The starting design was an 82-residue minibinder, modelled against a portion of General secretion pathway protein C from Vibrio, with a long, greasy helix laid across the target.

Target sequence: MPQFEDKVDAIREAIARNPQEIFQYVRLSQVKRDDKVLGYRVSPGKDPALFESIGLQDGDMAVALNGLDLTDPNVMNTLFQSMNEMTEMSLTVERDGQQHDVYIQF

Starting design: DEEEEEEEEEDERRGRPRFRIRFRASGNSRSNLAALLPILIVVAILVELFKQYFPGASEEAARRFLRMVVRYFFRLLDRAMQ

Co-folded model of the target and the binder:
Amino acid sequence: MPQFEDKVDAIREAIARNPQEIFQYVRLSQVKRDDKVLGYRVSPGKDPALFESIGLQDGDMAVALNGLDLTDPNVMNTLFQSMNEMTEMSLTVERDGQQHDVYIQF
Amino acid sequence: DEEEEEEEEEDERRGRPRFRIRFRASGNSRSNLAALLPILIVVAILVELFKQYFPGASEEAARRFLRMVVRYFFRLLDRAMQ
Repeated sequence: MPQFEDKVDAIREAIARNPQEIFQYVRLSQVKRDDKVLGYRVSPGKDPALFESIGLQDGDMAVALNGLDLTDPNVMNTLFQSMNEMTEMSLTVERDGQQHDVYIQF
Repeated sequence: DEEEEEEEEEDERRGRPRFRIRFRASGNSRSNLAALLPILIVVAILVELFKQYFPGASEEAARRFLRMVVRYFFRLLDRAMQ
């Protein structure tokens, strides 16, 4: 059986060669109401088992990173300021009216 | 060792499940595998935010932004492997 390490290395190498390869694994679309962005719907691309392995489901709506509201126009400035010495990151999605957090520890 | 924090949160004391999955990118290859998948999603989100908040930017600028964030997170991953 192929090791997960070999798969990770292959994916990283492909993305390093062509960063747009990321969008083959993850698809995002804006969710809007009355021209206001509510969040970003996340769907699997190829290899959906990888998508499911991180605790996400097709149709989850991303609403926050590190607790920062993705609809706030200042969110990118705040995120970039917090990226120094980052030891973890969280993604918050909304599913069926409930919030779910996915944590990434560096 | 399958005692995920997820099971602790599924006690559901408030009537809604608390869902928490932790991926670690520190110190070994399995940690790096577990961290790669959420990183791809975070990078994709950052690109969508770039498009949303800098709509006048060129396609070339968006590609440079994508490359920059990919390089940053892969560097974090590599640093955790040390």

Every structure and outcome described here was computed, and nothing was measured at the bench.

The binder's second helix formed the middle of the interface, where L36, L37, L40, I41 and I45 met hydrophobic side chains from the target's helices and strands. Its third helix covered the target's I15, M76, F80 and M83, and made a salt bridge from D78 to the target's R12. A binder loop ran beside the target's last strand, sharing backbone hydrogen bonds with D101, Y103 and Q105. This design was the first running best.

Round 1 tried F19->A/A80->Y, which ranked lower. In the binder's loop, F19 had rested against the target's H100 and made a backbone hydrogen bond to D101, whereas alanine only grazed them. On the third helix, Y80 reached the target's F106 just as alanine had. The looser loop was a plausible cause, though the mutations were not tested apart.

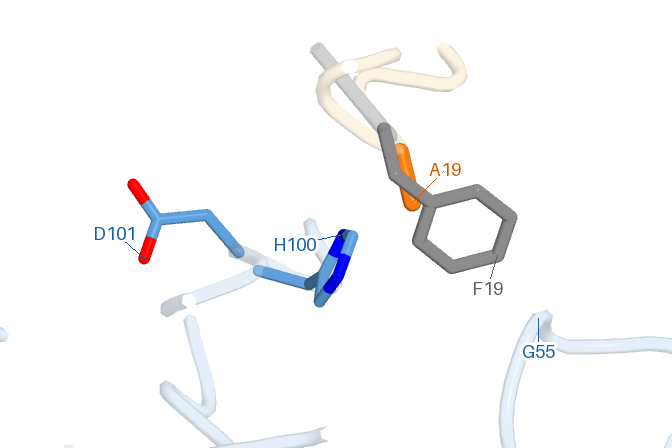
F19->A near the target's G55, H100 and D101, with the old side chain in gray, the new one in orange and target residues in blue. Each close-up shows one of several predicted models, with close polar atoms joined by dashes; some don't hold up in repeat predictions, and the text doesn't count them.

In round 2, L40->W/Y53->I ranked far lower, and the complex could no longer be modelled with confidence. The binder's L40 had nestled among the target's I15, I22 and Y25, while Y53, at the end of the same helix, had hydrogen-bonded to the backbone of the target's L70 and T71. Tryptophan may have been too large for its recess, but without a reliable structure that remained a guess.

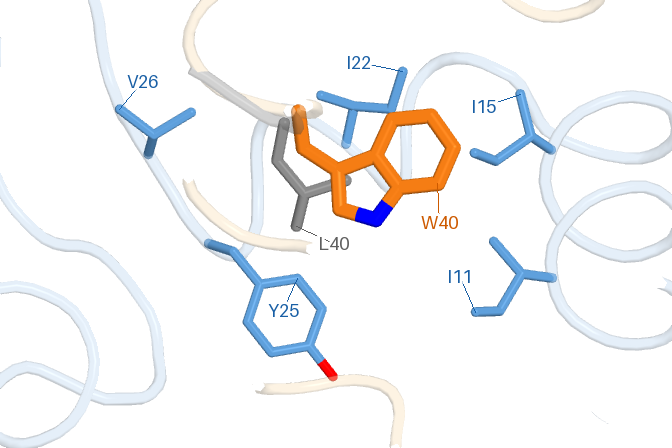
L40->W with the target's I11, I15, I22, Y25 and V26.

The round 3 pair, L33->Y/A35->Y, was expected to hurt. Early in the second helix, L33 had touched the target's F4 and V8. Tyrosine kept V8 but traded F4 for I11, D47 and L50, and the binder's S29 came away from the target's E5. Position 35 found no lasting partner before or after. The larger ring at 33 may have unsettled this end of the helix.

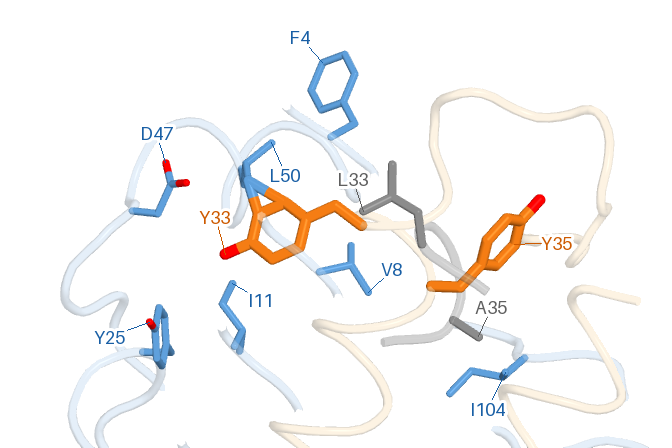
L33->Y/A35->Y among the target's F4, V8, I11, Y25, D47, L50 and I104.

Round 4 brought Y53->Q/Y72->V, and the ranking hardly moved. Q53 gave up the hydrogen bonds to the target's L70 and T71, while V72, on the third helix, still touched the target's M83 but no longer hydrogen-bonded to it. Either these bonds mattered little, or gains elsewhere, including a salt bridge from the binder's R18 to the target's D101, offset them.

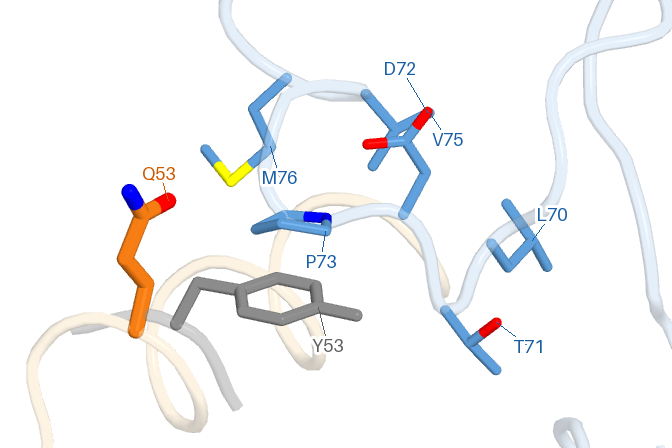
Y53->Q beside the target's L70, T71, D72, P73, V75 and M76.

Next, in round 5, F23->Y/P38->L ranked higher. The binder's Y23 preserved the old ring's contacts with the target's I54 and V102, along with the backbone bonds to Y103 and Q105. In the second helix, P38 had touched the target's I54 and I104, and leucine now lay against L91, V102 and I104 on the target's strands. Leucine offers more hydrophobic surface and restores the backbone NH that proline lacks, so it seemed the likelier contributor, although it was not isolated. Both mutations were carried into the new running best.

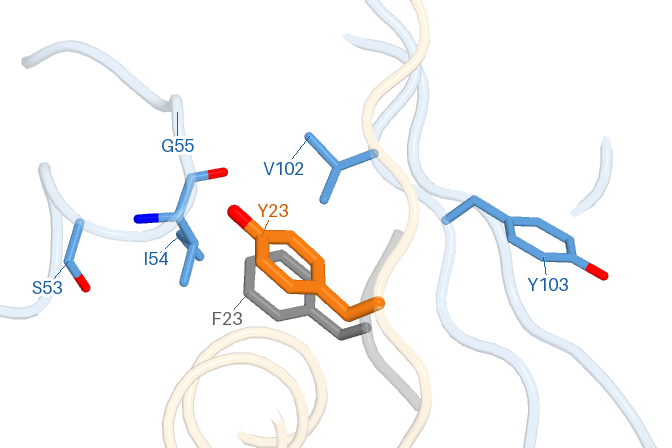
F23->Y with the target's S53, I54, G55, V102 and Y103.

Round 6 combined V42->F/Y53->E/L76->A and finished about level with the running best. In the middle of the second helix, F42 kept valine's partners, the target's L65 and M89, and added N66 and S90. E53 lost its hydrogen bonds to the target's loop, and A76, on the third helix, fell short of the target's F106. There was apparently room for a ring at 42, though gains and losses may have cancelled.

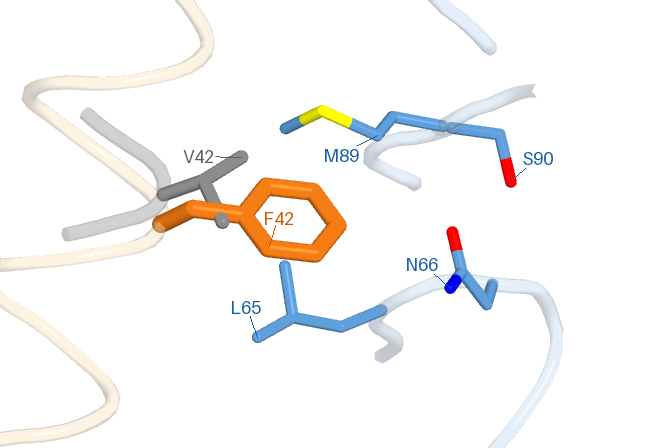
V42->F against the target's L65, N66, M89 and S90.

F19->R/R63->Q, in round 7, made no appreciable difference. The binder's R19 lost the ring's contact with the target's H100 but kept the backbone bond to D101, and position 63 merely brushed the target's Q20 either way. The loop did not seem to need an aromatic residue at 19.

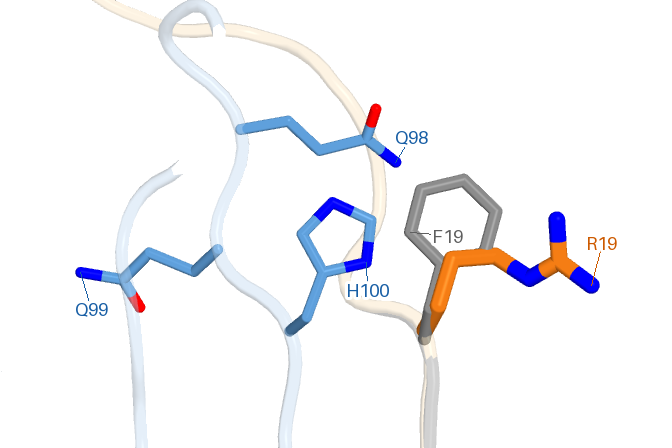
F19->R near the target's Q98, Q99 and H100.

For round 8 the mutations were P17->L/Y23->N/V43->Y, and the design ranked lower. The binder's N23 left the target's I54 and V102, lost the backbone bonds to Y103 and Q105, and touched only I104. The loop rearranged, with L17 moving from the target's Q98 to H100 and D101. On the second helix, Y43 met the target's I22 as valine had. I would infer that the ring at 23 had anchored the loop, and that new salt bridges nearby could not replace it.

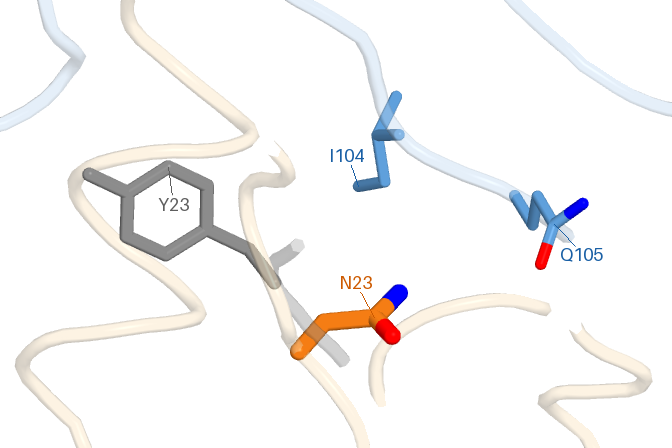
Y23->N by the target's I104 and Q105, with the old binder laid onto the new pose.

Round 9, I21->Q/Y53->F, was expected neither to help nor to hurt. In the binder's loop, I21 had touched the target's G55 and made backbone bonds to D101 and Y103, while glutamine only skimmed Y103. F53 stayed against the target's P73 but had no hydroxyl to offer L70 and T71. These losses were tolerated, for reasons the contacts did not reveal.

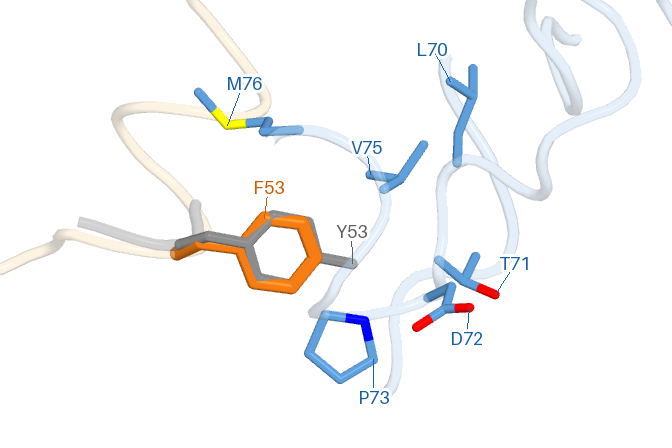
Y53->F beside the target's L70, T71, D72, P73, V75 and M76.

A lower ranking followed S29->P/L49->P/L76->R in round 10. At the start of the second helix, P29 retained the target's F4 and E5. Well inside that helix, P49 kept only M76 of leucine's partners, losing the target's Y40, L70 and V75. The binder's R76 exchanged the target's F106 for a hydrogen bond to the backbone of M86. Proline at 49 was the main suspect, since it both removed hydrophobic contact and could disrupt the helix.

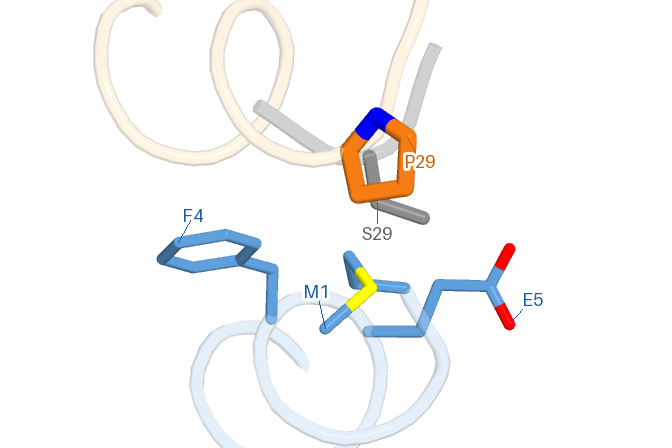
S29->P next to the target's M1, F4 and E5.

Round 11 introduced R30->I/L36->D, a combination expected to hurt. Both sat on the second helix, where I30 lost arginine's contact with the target's F4. L36 had lain against the target's V8, I11 and R12. Aspartate formed a salt bridge with R12, but lost I11 and came close to the like charge of the target's D9. The bridge probably could not pay for placing a charge on a greasy patch.

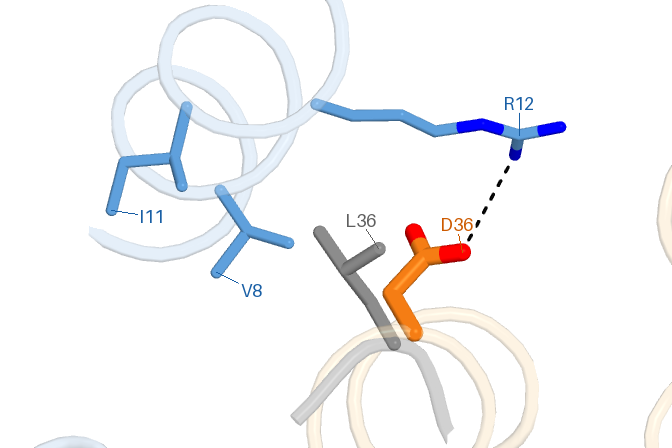
L36->D with the target's V8, I11 and R12.

With R16->M/L36->M/Y53->M in round 12, the ranking held steady. The binder's M36 let go of the target's V8 but kept I11 and R12, consistent with this site accepting another hydrophobic side chain. M53 shifted from the target's L70–P73 loop to M76, and in the binder's loop M16 picked up the target's Q98, where arginine had scarcely reached Q99.

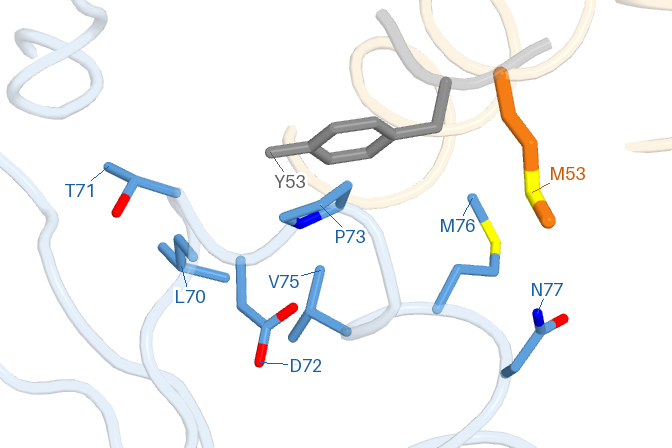
Y53->M near the target's L70–P73 loop, V75, M76 and N77.

Round 13 tested P17->R/F19->R/F74->L, which ranked about the same. The loop arginines gave up the target's Q98 and H100, though R19 again held the backbone bond to D101. On the third helix, L74 touched the target's A16 in place of R12 and I15. None of the lost contacts appeared essential.

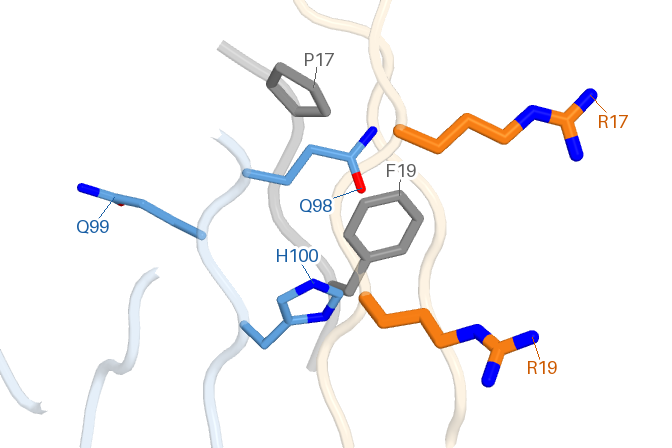
F19->R/P17->R near the target's Q98, Q99 and H100.

R20->F/V70->W/D78->Y left the ranking essentially unchanged in round 14. The loop's F20 settled against the target's D101, which arginine had hardly reached. On the third helix, W70 added the target's I22 to valine's contact with I15, while Y78 forfeited the salt bridge to R12. The extra hydrophobic contact may have balanced that loss, or the bridge may have been worth little.

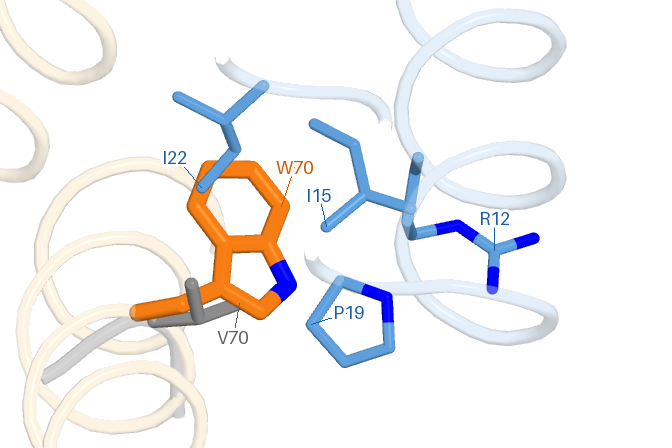
V70->W among the target's R12, I15, P19 and I22.

In round 15, F19->R/L37->I/L40->I ranked higher. The binder's R19 touched the target's H100, this time without the backbone bond to D101. Both isoleucines kept the leucines' partners, the target's L50 and I54 for position 37 and I15, I22 and Y25 for position 40, and the binder's I45 regained the target's L91. Since F19->R had appeared in two level rounds, a better fit from one or both isoleucines was a reasonable inference, though the contacts barely showed it. All three mutations joined the running best.

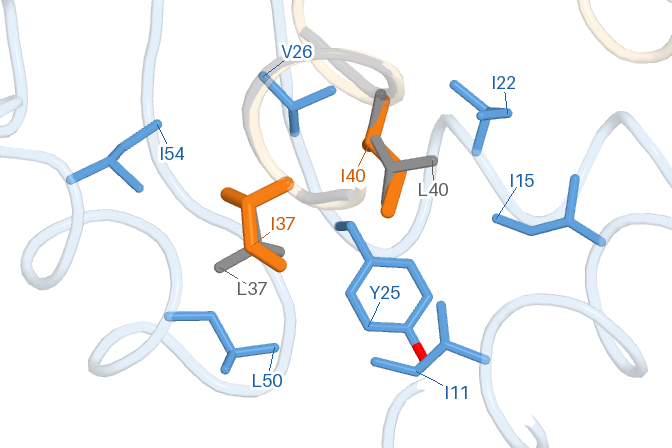
L40->I/L37->I with the target's I11, I15, I22, Y25, V26, L50 and I54.

The round 16 design, E12->Y/A44->L, ranked lower. Position 12, in the binder's loop, stayed clear of the target. In the center of the second helix, A44 had faced the target's F23 and L28, and leucine reached I22 and V26 as well. Yet the binder's I41, I45 and V47 lost the target's F51, L91 and F23, respectively. The larger side chain probably wedged its neighbors away.

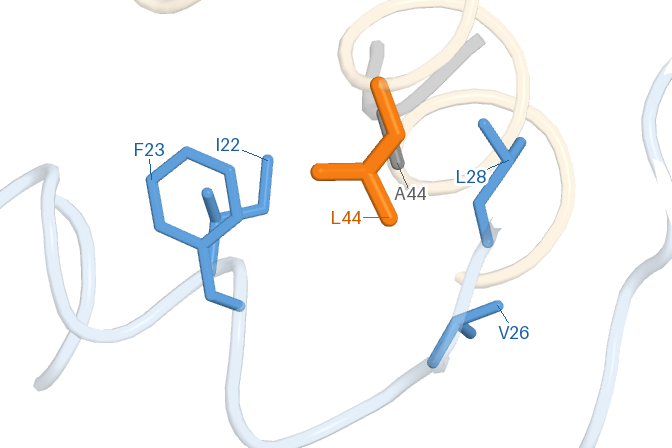
A44->L against the target's I22, F23, V26 and L28.

Round 17 paired S29->P/Y72->V, with no real change in rank. The binder's P29 still met the target's F4 and E5, and V72 touched M83 and N84 without tyrosine's hydrogen bond. Proline is often comfortable at the start of a helix, and this result suggested that the setback in round 10 came from the other mutations.

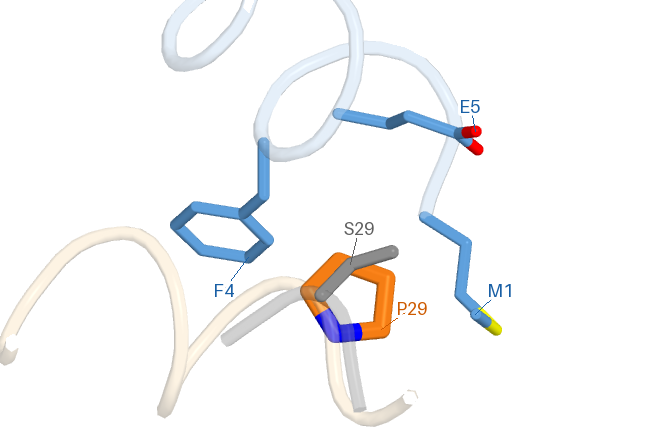
S29->P alongside the target's M1, F4 and E5.

The best design overall was the one from round 15, carrying F19->R/F23->Y/L37->I/P38->L/L40->I. It ranked higher than the start, and its interface was predicted with confidence.

Final design: DEEEEEEEEEDERRGRPRRRIRYRASGNSRSNLAALILIIIVVAILVELFKQYFPGASEEAARRFLRMVVRYFFRLLDRAMQ

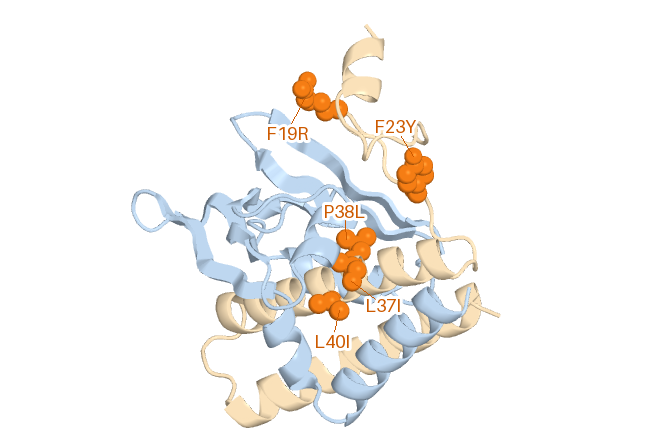
The whole final complex, with the target in pale blue, the binder in pale orange and the side chains that differ from the start as orange spheres.

So what did this target want from a binder? Above all, the predictions favored a continuous hydrophobic face on the second helix, with side chains of the right size. That meant leucine at binder positions 33 and 49, leucine or methionine at 36, isoleucine at 37 and 40, leucine at 38 reaching the target's strands, and a small alanine at 44. They also favored an aromatic ring at binder position 23, beside the target's last strand. Binder positions 19, 53 and 72 were more forgiving, and several hydrogen bonds and a salt bridge could be given up without a net predicted cost.

The designs that ranked lower pointed to what to avoid in the binder: bulk at 40 or 44, tyrosine at 33, a negative charge at 36, proline inside the helix at 49, asparagine at 23, and perhaps alanine at 19. Each came with other mutations, so these warnings remained inferences. Across the rounds, the predictions favored side chains that fitted without displacing their neighbors over those that simply touched more of the target.